Client: The site on this target poses an awkward problem: a greasy patch lies among acidic side chains, so a binder must bury hydrophobic groups there and still satisfy the charges around them. The target is a tail assembly chaperone from Amycolatopsis, and the binder is a nanobody, numbered here straight along its chain.
Target sequence: MTNTYSLDSLKADLDKEFAPLKLEVAGEELVLRNLMRVGEKDREAVLGALKAVEALNIDEENTSPEDISVLARHIETILVIVTANGKGQKLADAVNGDVALSMRIVELWVEATQPGEAENSPA
Starting nanobody, the first parent sequence: QVKLQQSGGGLVQPGGSLRLSCAASESDLVFSRMGWYRQAPGNQRELVATIMRAGTTKYADSVKGRFTISRDNAKNTVYLQMNNLEPGDTAVYYCNLASLPDLLNSDGYWGQGTQVTVSS

Predicted structure:
Amino acid sequence: MTNTYSLDSLKADLDKEFAPLKLEVAGEELVLRNLMRVGEKDREAVLGALKAVEALNIDEENTSPEDISVLARHIETILVIVTANGKGQKLADAVNGDVALSMRIVELWVEATQPGEAENSPA
Amino acid sequence: QVKLQQSGGGLVQPGGSLRLSCAASESDLVFSRMGWYRQAPGNQRELVATIMRAGTTKYADSVKGRFTISRDNAKNTVYLQMNNLEPGDTAVYYCNLASLPDLLNSDGYWGQGTQVTVSS
């Protein structure tokens, strides 16, 4: 038994721990990466888009078409950034401005990034 | 800062039902996950169910079909309807709220815990 590791084996382990969302789009499997597997600059851009969405203060009673359009653009930015192998635009094209679909994809992507256990207990 | 106030819980016989509630003090996170975790003595905390703001749900296999999670976004409140309770459901149940930025750096916010005891 050995504790020797290679960079490739460590990456494979991290792909299991920080699993992506895999989504079939027009016969191709697209990979939406876990944020822990995205570079710092791209992660900051995703967080910036999320903060911009929160600043819209969208609620069910008072949402304008303009706010929906801004929301959709920020969601598209998130999806393009996290999609691996330069395939973000293919995903964005397939969604084709369908805000409900894009929000559901983000929700599924969030679910995929939470495989772990809660290790910290409330005091 | 967000505070989570839990209610419900208690002692119930096997086969009985309980409903848990959890209200968050802060509103309107577009991509937020609320949910319930539970911890029995000597065990690690485990997922029970989660629900996203737009309605996507996830359940642990052990509770699927018996528990139902629901969410009232206007009240920032999540509910867990627990039916057909079994002794193995005995645990402290914790409410959790997390948004995408919190998922990167922490587990989000946790409620104080509510004891559920299933005993004949």

Consultant: On the target, Leu50, Val53, Ile75, Met103, Val106 and Val110 supply the grease, while Glu54, Glu107, Glu111 and Glu117 supply the negative charge. The nanobody's Phe31, in CDR1, sits among the hydrophobic residues. Every structure and every effect on binding discussed here comes from a model's computation, not from a measurement.

Client: Take Arg33Ser/Ala54Ile first. In the parent sequence, Arg33 in CDR1 only grazes the target's Gln114, and Ala54 in CDR2 makes a backbone hydrogen bond to the target's Glu107. Is this mutant a better binder than the parent sequence?

Consultant: No, it is predicted to be a poorer one, so the parent sequence stays. The model settles on no reliable placement for either new residue. Losing a positive charge near acidic residues, or adding bulk at 54, could each be to blame; the pair cannot say which.

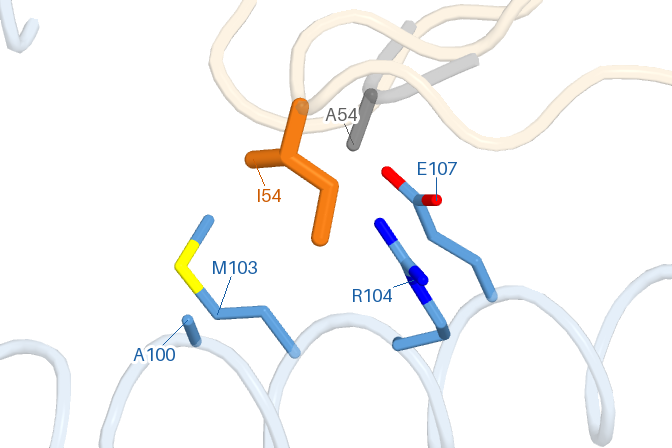
Binder mutation Ala54Ile near the target's Ala100, Met103, Arg104 and Glu107, with the old side chain in gray, the new one in orange and the target's residues in blue. Here and below, any dashes link polar atoms that lie close in one sampled model; the description keeps to bonds found in a majority of the models.

Client: Next is Pro101Ser, in CDR3. The proline rests against the target's Leu50. Would the mutation be a gain or a loss for binding?

Consultant: Neither one, by the prediction, and the parent sequence is unchanged. Ser101 hydrogen-bonds to the target's Glu54 through both its backbone and its side chain. Probably the new polar contacts roughly offset the lost hydrophobic one.

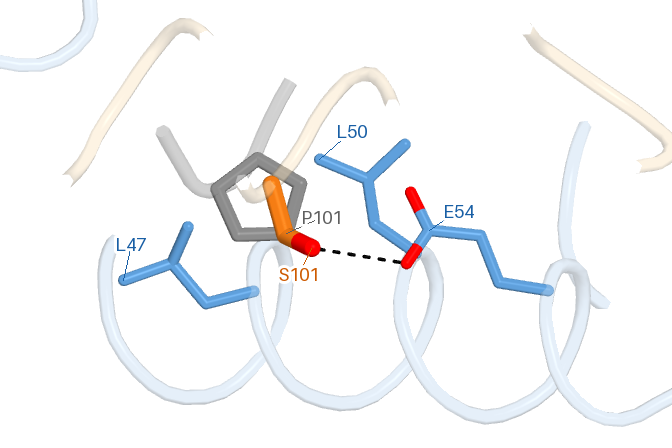
Binder mutation Pro101Ser beside the target's Leu47, Leu50 and Glu54.

Client: Then Asp28Gly/Phe31Arg, both in CDR1. Asp28 lies close to the target's Asp59, like charge facing like, and Phe31 sits against Leu50, Ile75, Met103 and Val106. Is this mutant a weaker or stronger partner for the target?

Consultant: Weaker, the model predicts, and the parent sequence stands. Neither new residue is placed with confidence. Removing Asp28 should ease a repulsion, so the likelier culprit is a charged arginine where the target offers grease, though the two mutations were not separated.

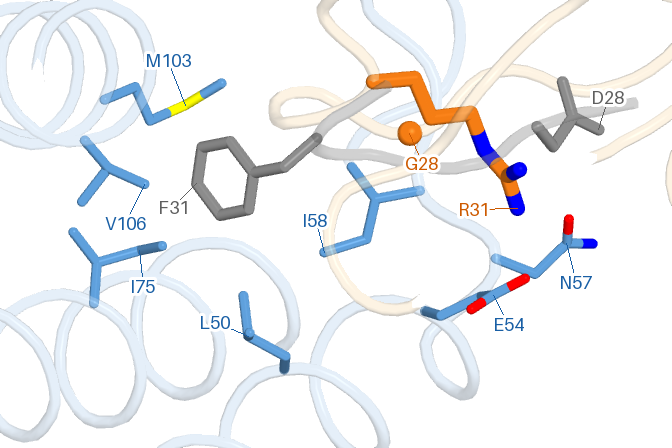
Binder mutations Phe31Arg and Asp28Gly, with the target's Leu50, Glu54, Asn57, Ile58, Ile75, Met103 and Val106.

Client: Val30Ile is a smaller step, also in CDR1. Val30 leans on the target's Val53. Is the mutant the better binder?

Consultant: No, the two are predicted to be on par, and the parent sequence is kept. Ile30 still meets Val53 and adds Ile58, but Trp110 in the nanobody's framework loses its contact with the target's Pro122. One more carbon seems to bring little net change.

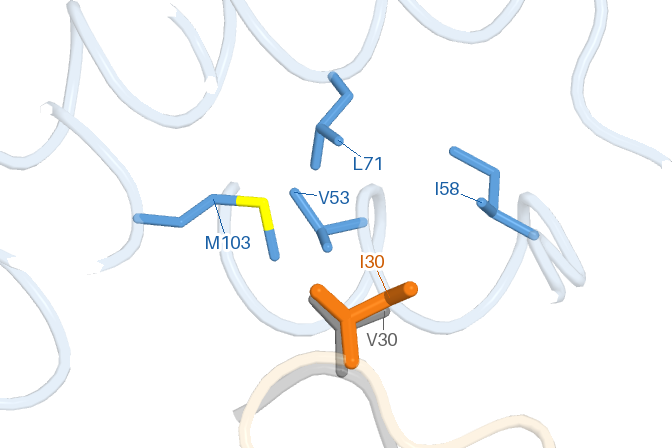
Binder mutation Val30Ile near the target's Val53, Ile58, Leu71 and Met103.

Client: What about Leu103Ile in CDR3, where the leucine rests on the target's Gln114? A gain or a loss?

Consultant: Neither, as predicted; the parent sequence remains. Ile103 touches Val110 as well as Gln114, and the binder's Pro101 gains contact with the target's Lys51. Against that, the binder's Thr56 loses its backbone hydrogen bond to Glu107 and its packing there. The two side chains are alike in size and greasiness, which fits a tie.

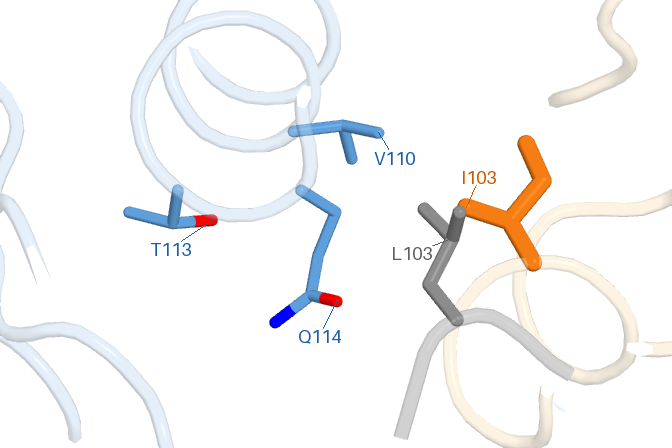
Binder mutation Leu103Ile by the target's Val110, Thr113 and Gln114.

Client: Met52Pro is in CDR2. The methionine lies along the target's Glu107 and Val110. Is the mutant a weaker or stronger partner?

Consultant: Weaker, it appears from the prediction, so the parent sequence holds. Pro52 has no dependable placement. Proline is shorter and more rigid than methionine, and probably cannot replace its flexible, greasy reach.

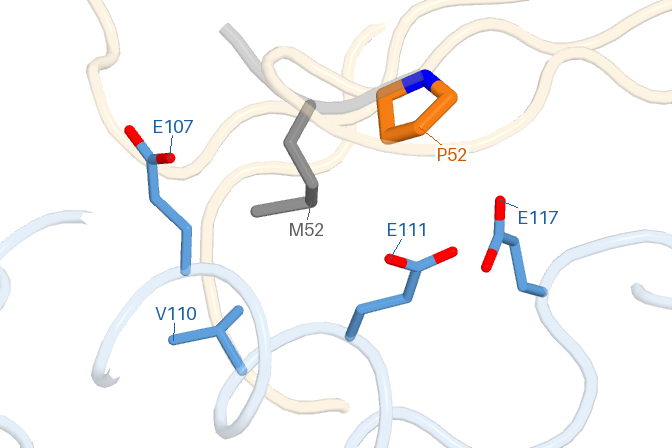
Binder mutation Met52Pro, with the target's Glu107, Val110, Glu111 and Glu117.

Client: Phe31Tyr/Leu100Val goes back to the greasy patch. Phe31 has the contacts already described, and Leu100 in CDR3 touches the target's Leu50 and Val110. Is this version the better binder?

Consultant: No, it is predicted to be poorer, and the parent sequence stays. Neither replacement is confidently placed. Tyrosine keeps the ring but brings a hydroxyl that may sit badly among hydrophobic residues; valine's part remains unknown.

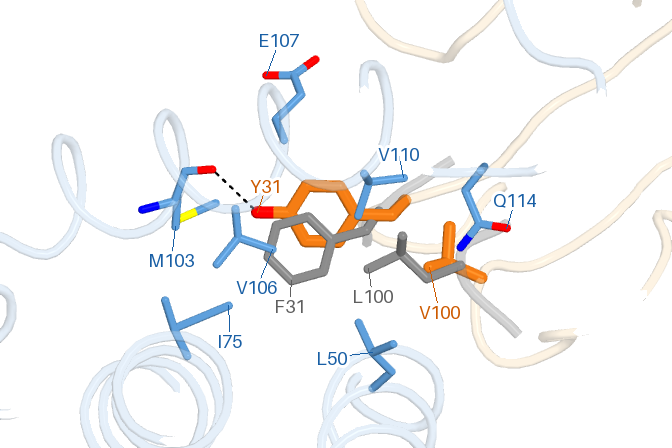
Binder mutations Phe31Tyr and Leu100Val around the target's Leu50, Ile75, Met103, Val106, Glu107, Val110 and Gln114.

Client: Phe31Leu/Arg33Glu keeps position 31 hydrophobic but without the ring, and reverses the charge at 33, where the arginine only brushes Gln114. Gain or loss?

Consultant: A loss, by the prediction, with no change to the parent sequence. Again neither residue finds a trusted position. Glutamate near the target's Glu111 and Glu117 should be repelled, and leucine fills less space than phenylalanine. Either could account for the result.

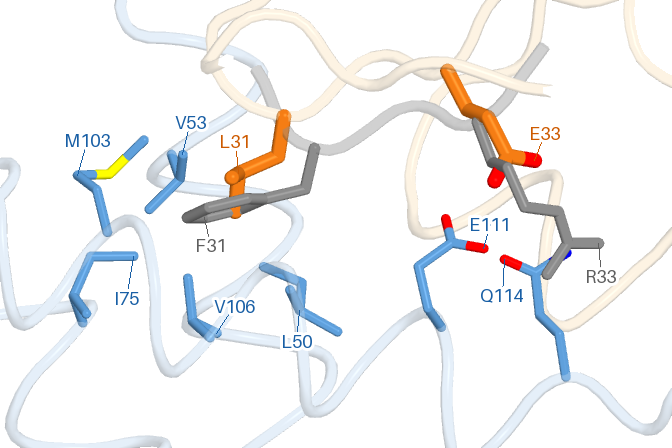
Binder mutations Phe31Leu and Arg33Glu, with the target's Leu50, Val53, Ile75, Met103, Val106, Glu111 and Gln114.

Client: Leu29His is in CDR1 too. Leu29 rests on the target's Glu54. Is this mutant weaker or stronger?

Consultant: Stronger, the model predicts, so His29 enters the parent sequence. Its side chain hydrogen-bonds to the backbone of the target's Leu50 and sits against Val53 and Glu54, while the binder's Leu104 loses contact with Leu47. A polar ring probably suits the edge beside an acidic residue better than a purely greasy chain does.

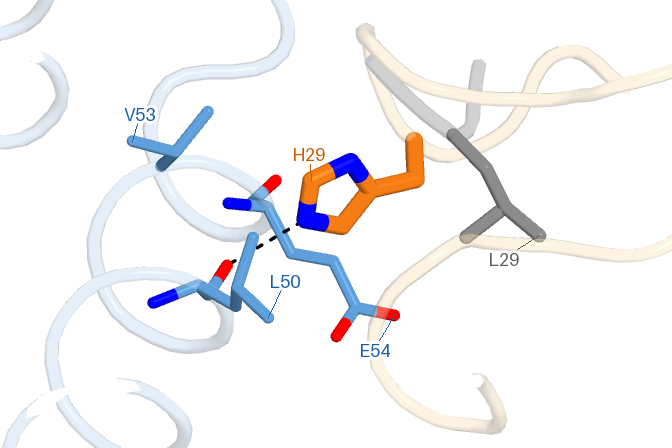
Binder mutation Leu29His near the target's Leu50, Val53 and Glu54.

Client: On that background comes Ala54Gly/Pro101Ser. Ala54 now makes backbone hydrogen bonds to the target's Arg104 and Glu107, and Pro101 still leans on Leu50. Is the mutant a better binder than the parent sequence?

Consultant: Yes, it is predicted to be the better one, and both mutations are carried forward. Gly54 keeps both backbone bonds, and Ser101 again bonds to Glu54 through backbone and side chain. Elsewhere on the binder, Thr50 gains a hydrogen bond to Glu111 and Lys58 one to that residue's backbone, while Val30 loses Val53. Pro101Ser alone was level in the earlier background, so the glycine may matter, or the combination may; this mutant cannot tell them apart.

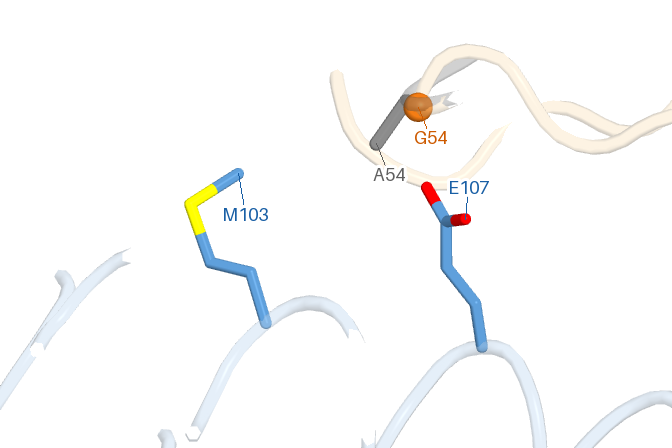
Binder mutation Ala54Gly by the target's Met103 and Glu107.

Client: Leu100Ala trims a side chain that touches the target's Leu50 and Val110. Gain or loss?

Consultant: A gain, by the prediction, and Ala100 joins the parent sequence. It keeps Leu50 but gives up Val110. Meanwhile the binder's Arg33 comes to rest on Gln114, and its Leu103 on Leu35 and Trp109. Perhaps the smaller residue lets its neighbours settle closer.

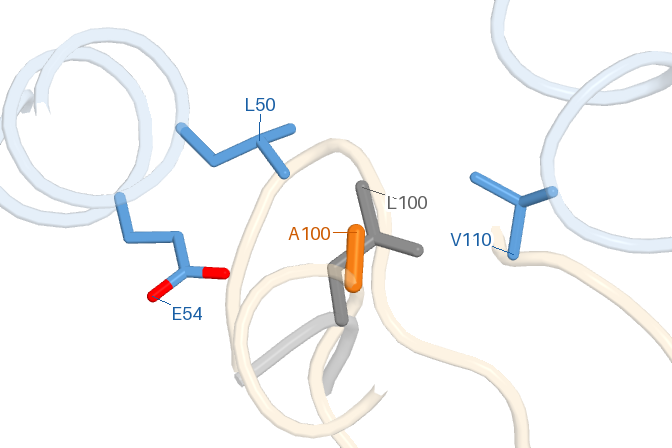
Binder mutation Leu100Ala, with the target's Leu50, Glu54 and Val110.

Client: Arg53Val/Thr56Tyr changes CDR2 twice. Arg53 skims the target's Ile58, Asp59 and Glu107; Thr56 hydrogen-bonds to Glu107 and rests on it and Leu108. Is the result a weaker or stronger partner?

Consultant: Far weaker, as predicted, and the parent sequence is retained. Tyr56 touches more of the target, namely Arg104, Glu107, Leu108 and Glu111, but the hydrogen bond to Glu107 is gone. Val53 only grazes Met103 and Glu107. The binder's Tyr37 gains a bond to Glu117 and its Leu104 meets Leu47, while Leu103 drops Leu35 and Trp109. Losing a positive charge and a small hydroxyl beside acidic residues may explain the fall, but the shares are unknown.

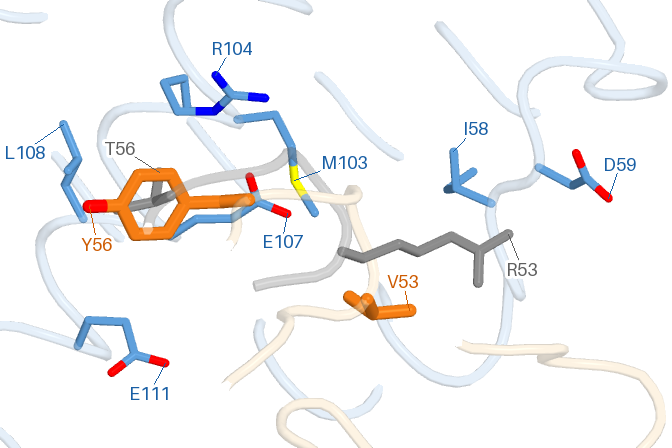
Binder mutations Thr56Tyr and Arg53Val near the target's Ile58, Asp59, Met103, Arg104, Glu107, Leu108 and Glu111.

Client: Leu103His replaces a leucine that now lies against the target's Leu35, Trp109 and Gln114. Is the mutant the better binder?

Consultant: No, they are predicted to be on par, so Leu103 stays. His103 makes only light contact with Leu35, Gln114 and Pro115, and the binder's Ser99 loses its hydrogen bond to Glu54. These thinner contacts do not explain why the prediction holds level.

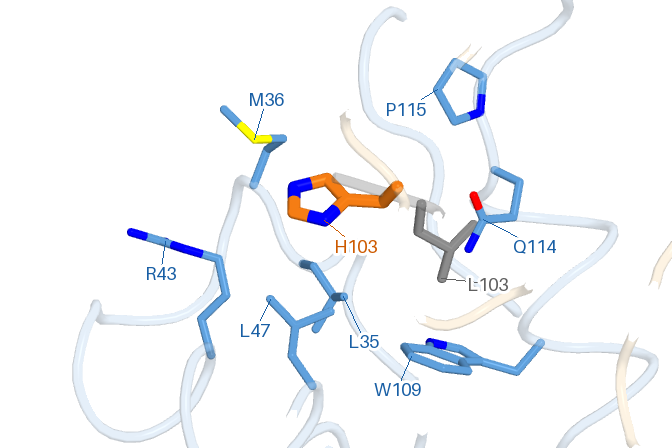
Binder mutation Leu103His, with the target's Leu35, Met36, Arg43, Leu47, Trp109, Gln114 and Pro115.

Client: Ala98Arg is in CDR3, where the alanine has no steady contact with the target. Gain or loss?

Consultant: A gain, the model predicts, and Arg98 is carried forward. It hydrogen-bonds to Gln114 and lies against Pro115. The binder's Arg33 now also packs against Glu111, and Ala100 against Val110, although Ser99 loses its bond to Glu54 and Leu103 its contacts with Leu35 and Trp109. A long polar side chain probably reaches what alanine could not.

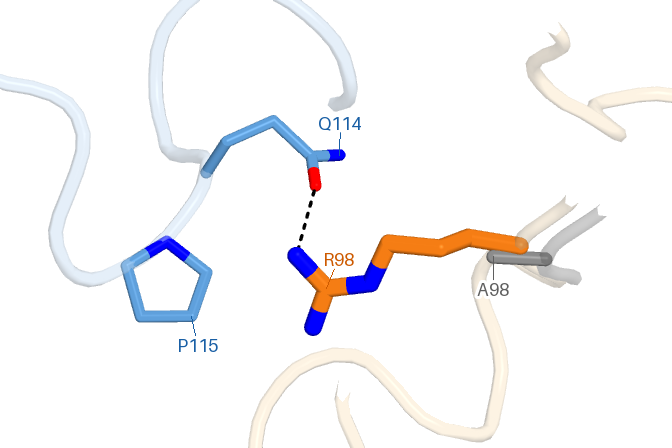
Binder mutation Ala98Arg beside the target's Gln114 and Pro115.

Client: Finally, Arg33Thr. Arg33 now forms salt bridges with the target's Glu111 and Glu117 and rests on Glu111 and Gln114. Is this mutant weaker or stronger?

Consultant: Weaker, it appears from the prediction, so Arg33 stays. Thr33 hydrogen-bonds to Gln114, but Arg98 loses its own bond to that residue. Threonine has no charge to offer the two glutamates, which is the likely reason.

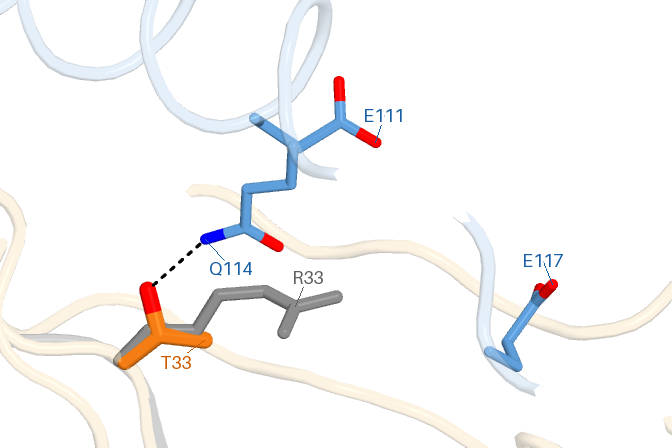
Binder mutation Arg33Thr near the target's Glu111, Gln114 and Glu117.

Client: Which sequence comes out best overall?

Consultant: The last parent sequence, carrying Leu29His, Ala54Gly, Ala98Arg, Leu100Ala and Pro101Ser. It is predicted to bind far better than the starting nanobody.
Best design: QVKLQQSGGGLVQPGGSLRLSCAASESDHVFSRMGWYRQAPGNQRELVATIMRGGTTKYADSVKGRFTISRDNAKNTVYLQMNNLEPGDTAVYYCNLRSASDLLNSDGYWGQGTQVTVSS

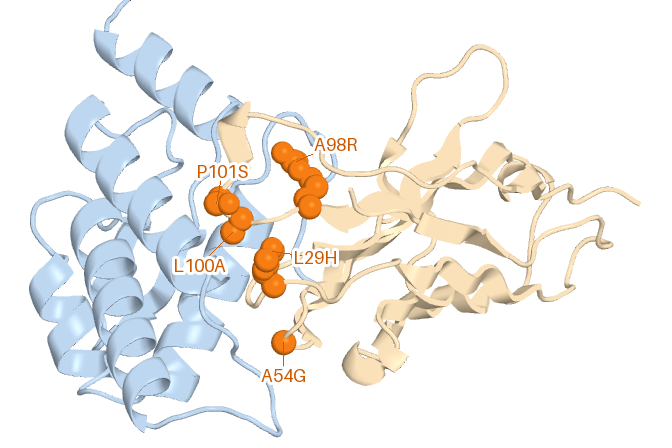
The whole final complex, target in pale blue and binder in pale orange, with the side chains that differ from the start as orange spheres.

Client: What, then, does this target want from a binder?

Consultant: The predictions favor phenylalanine at 31, in the greasy patch; arginine, tyrosine and leucine all fared worse there, though always alongside a second mutation. They favor arginine at 33, facing Glu111 and Glu117: threonine alone was worse, and serine and glutamate were worse in pairs. Methionine suits 52 better than proline.

Around that core, they favor histidine at 29 and a long polar arginine at 98. Small residues look right at 54 and 100: glycine came in with a better pair and isoleucine with a worse one, while alanine at 100 helped by itself. Serine at 101 is acceptable, and its own benefit is unproven. Positions 30 and 103 tolerate the changes tried.

What to avoid is negative charge facing the glutamates, polar or charged groups in the greasy patch, and replacing Arg53 and Thr56 together with valine and tyrosine. More contact alone is no guarantee of a better prediction.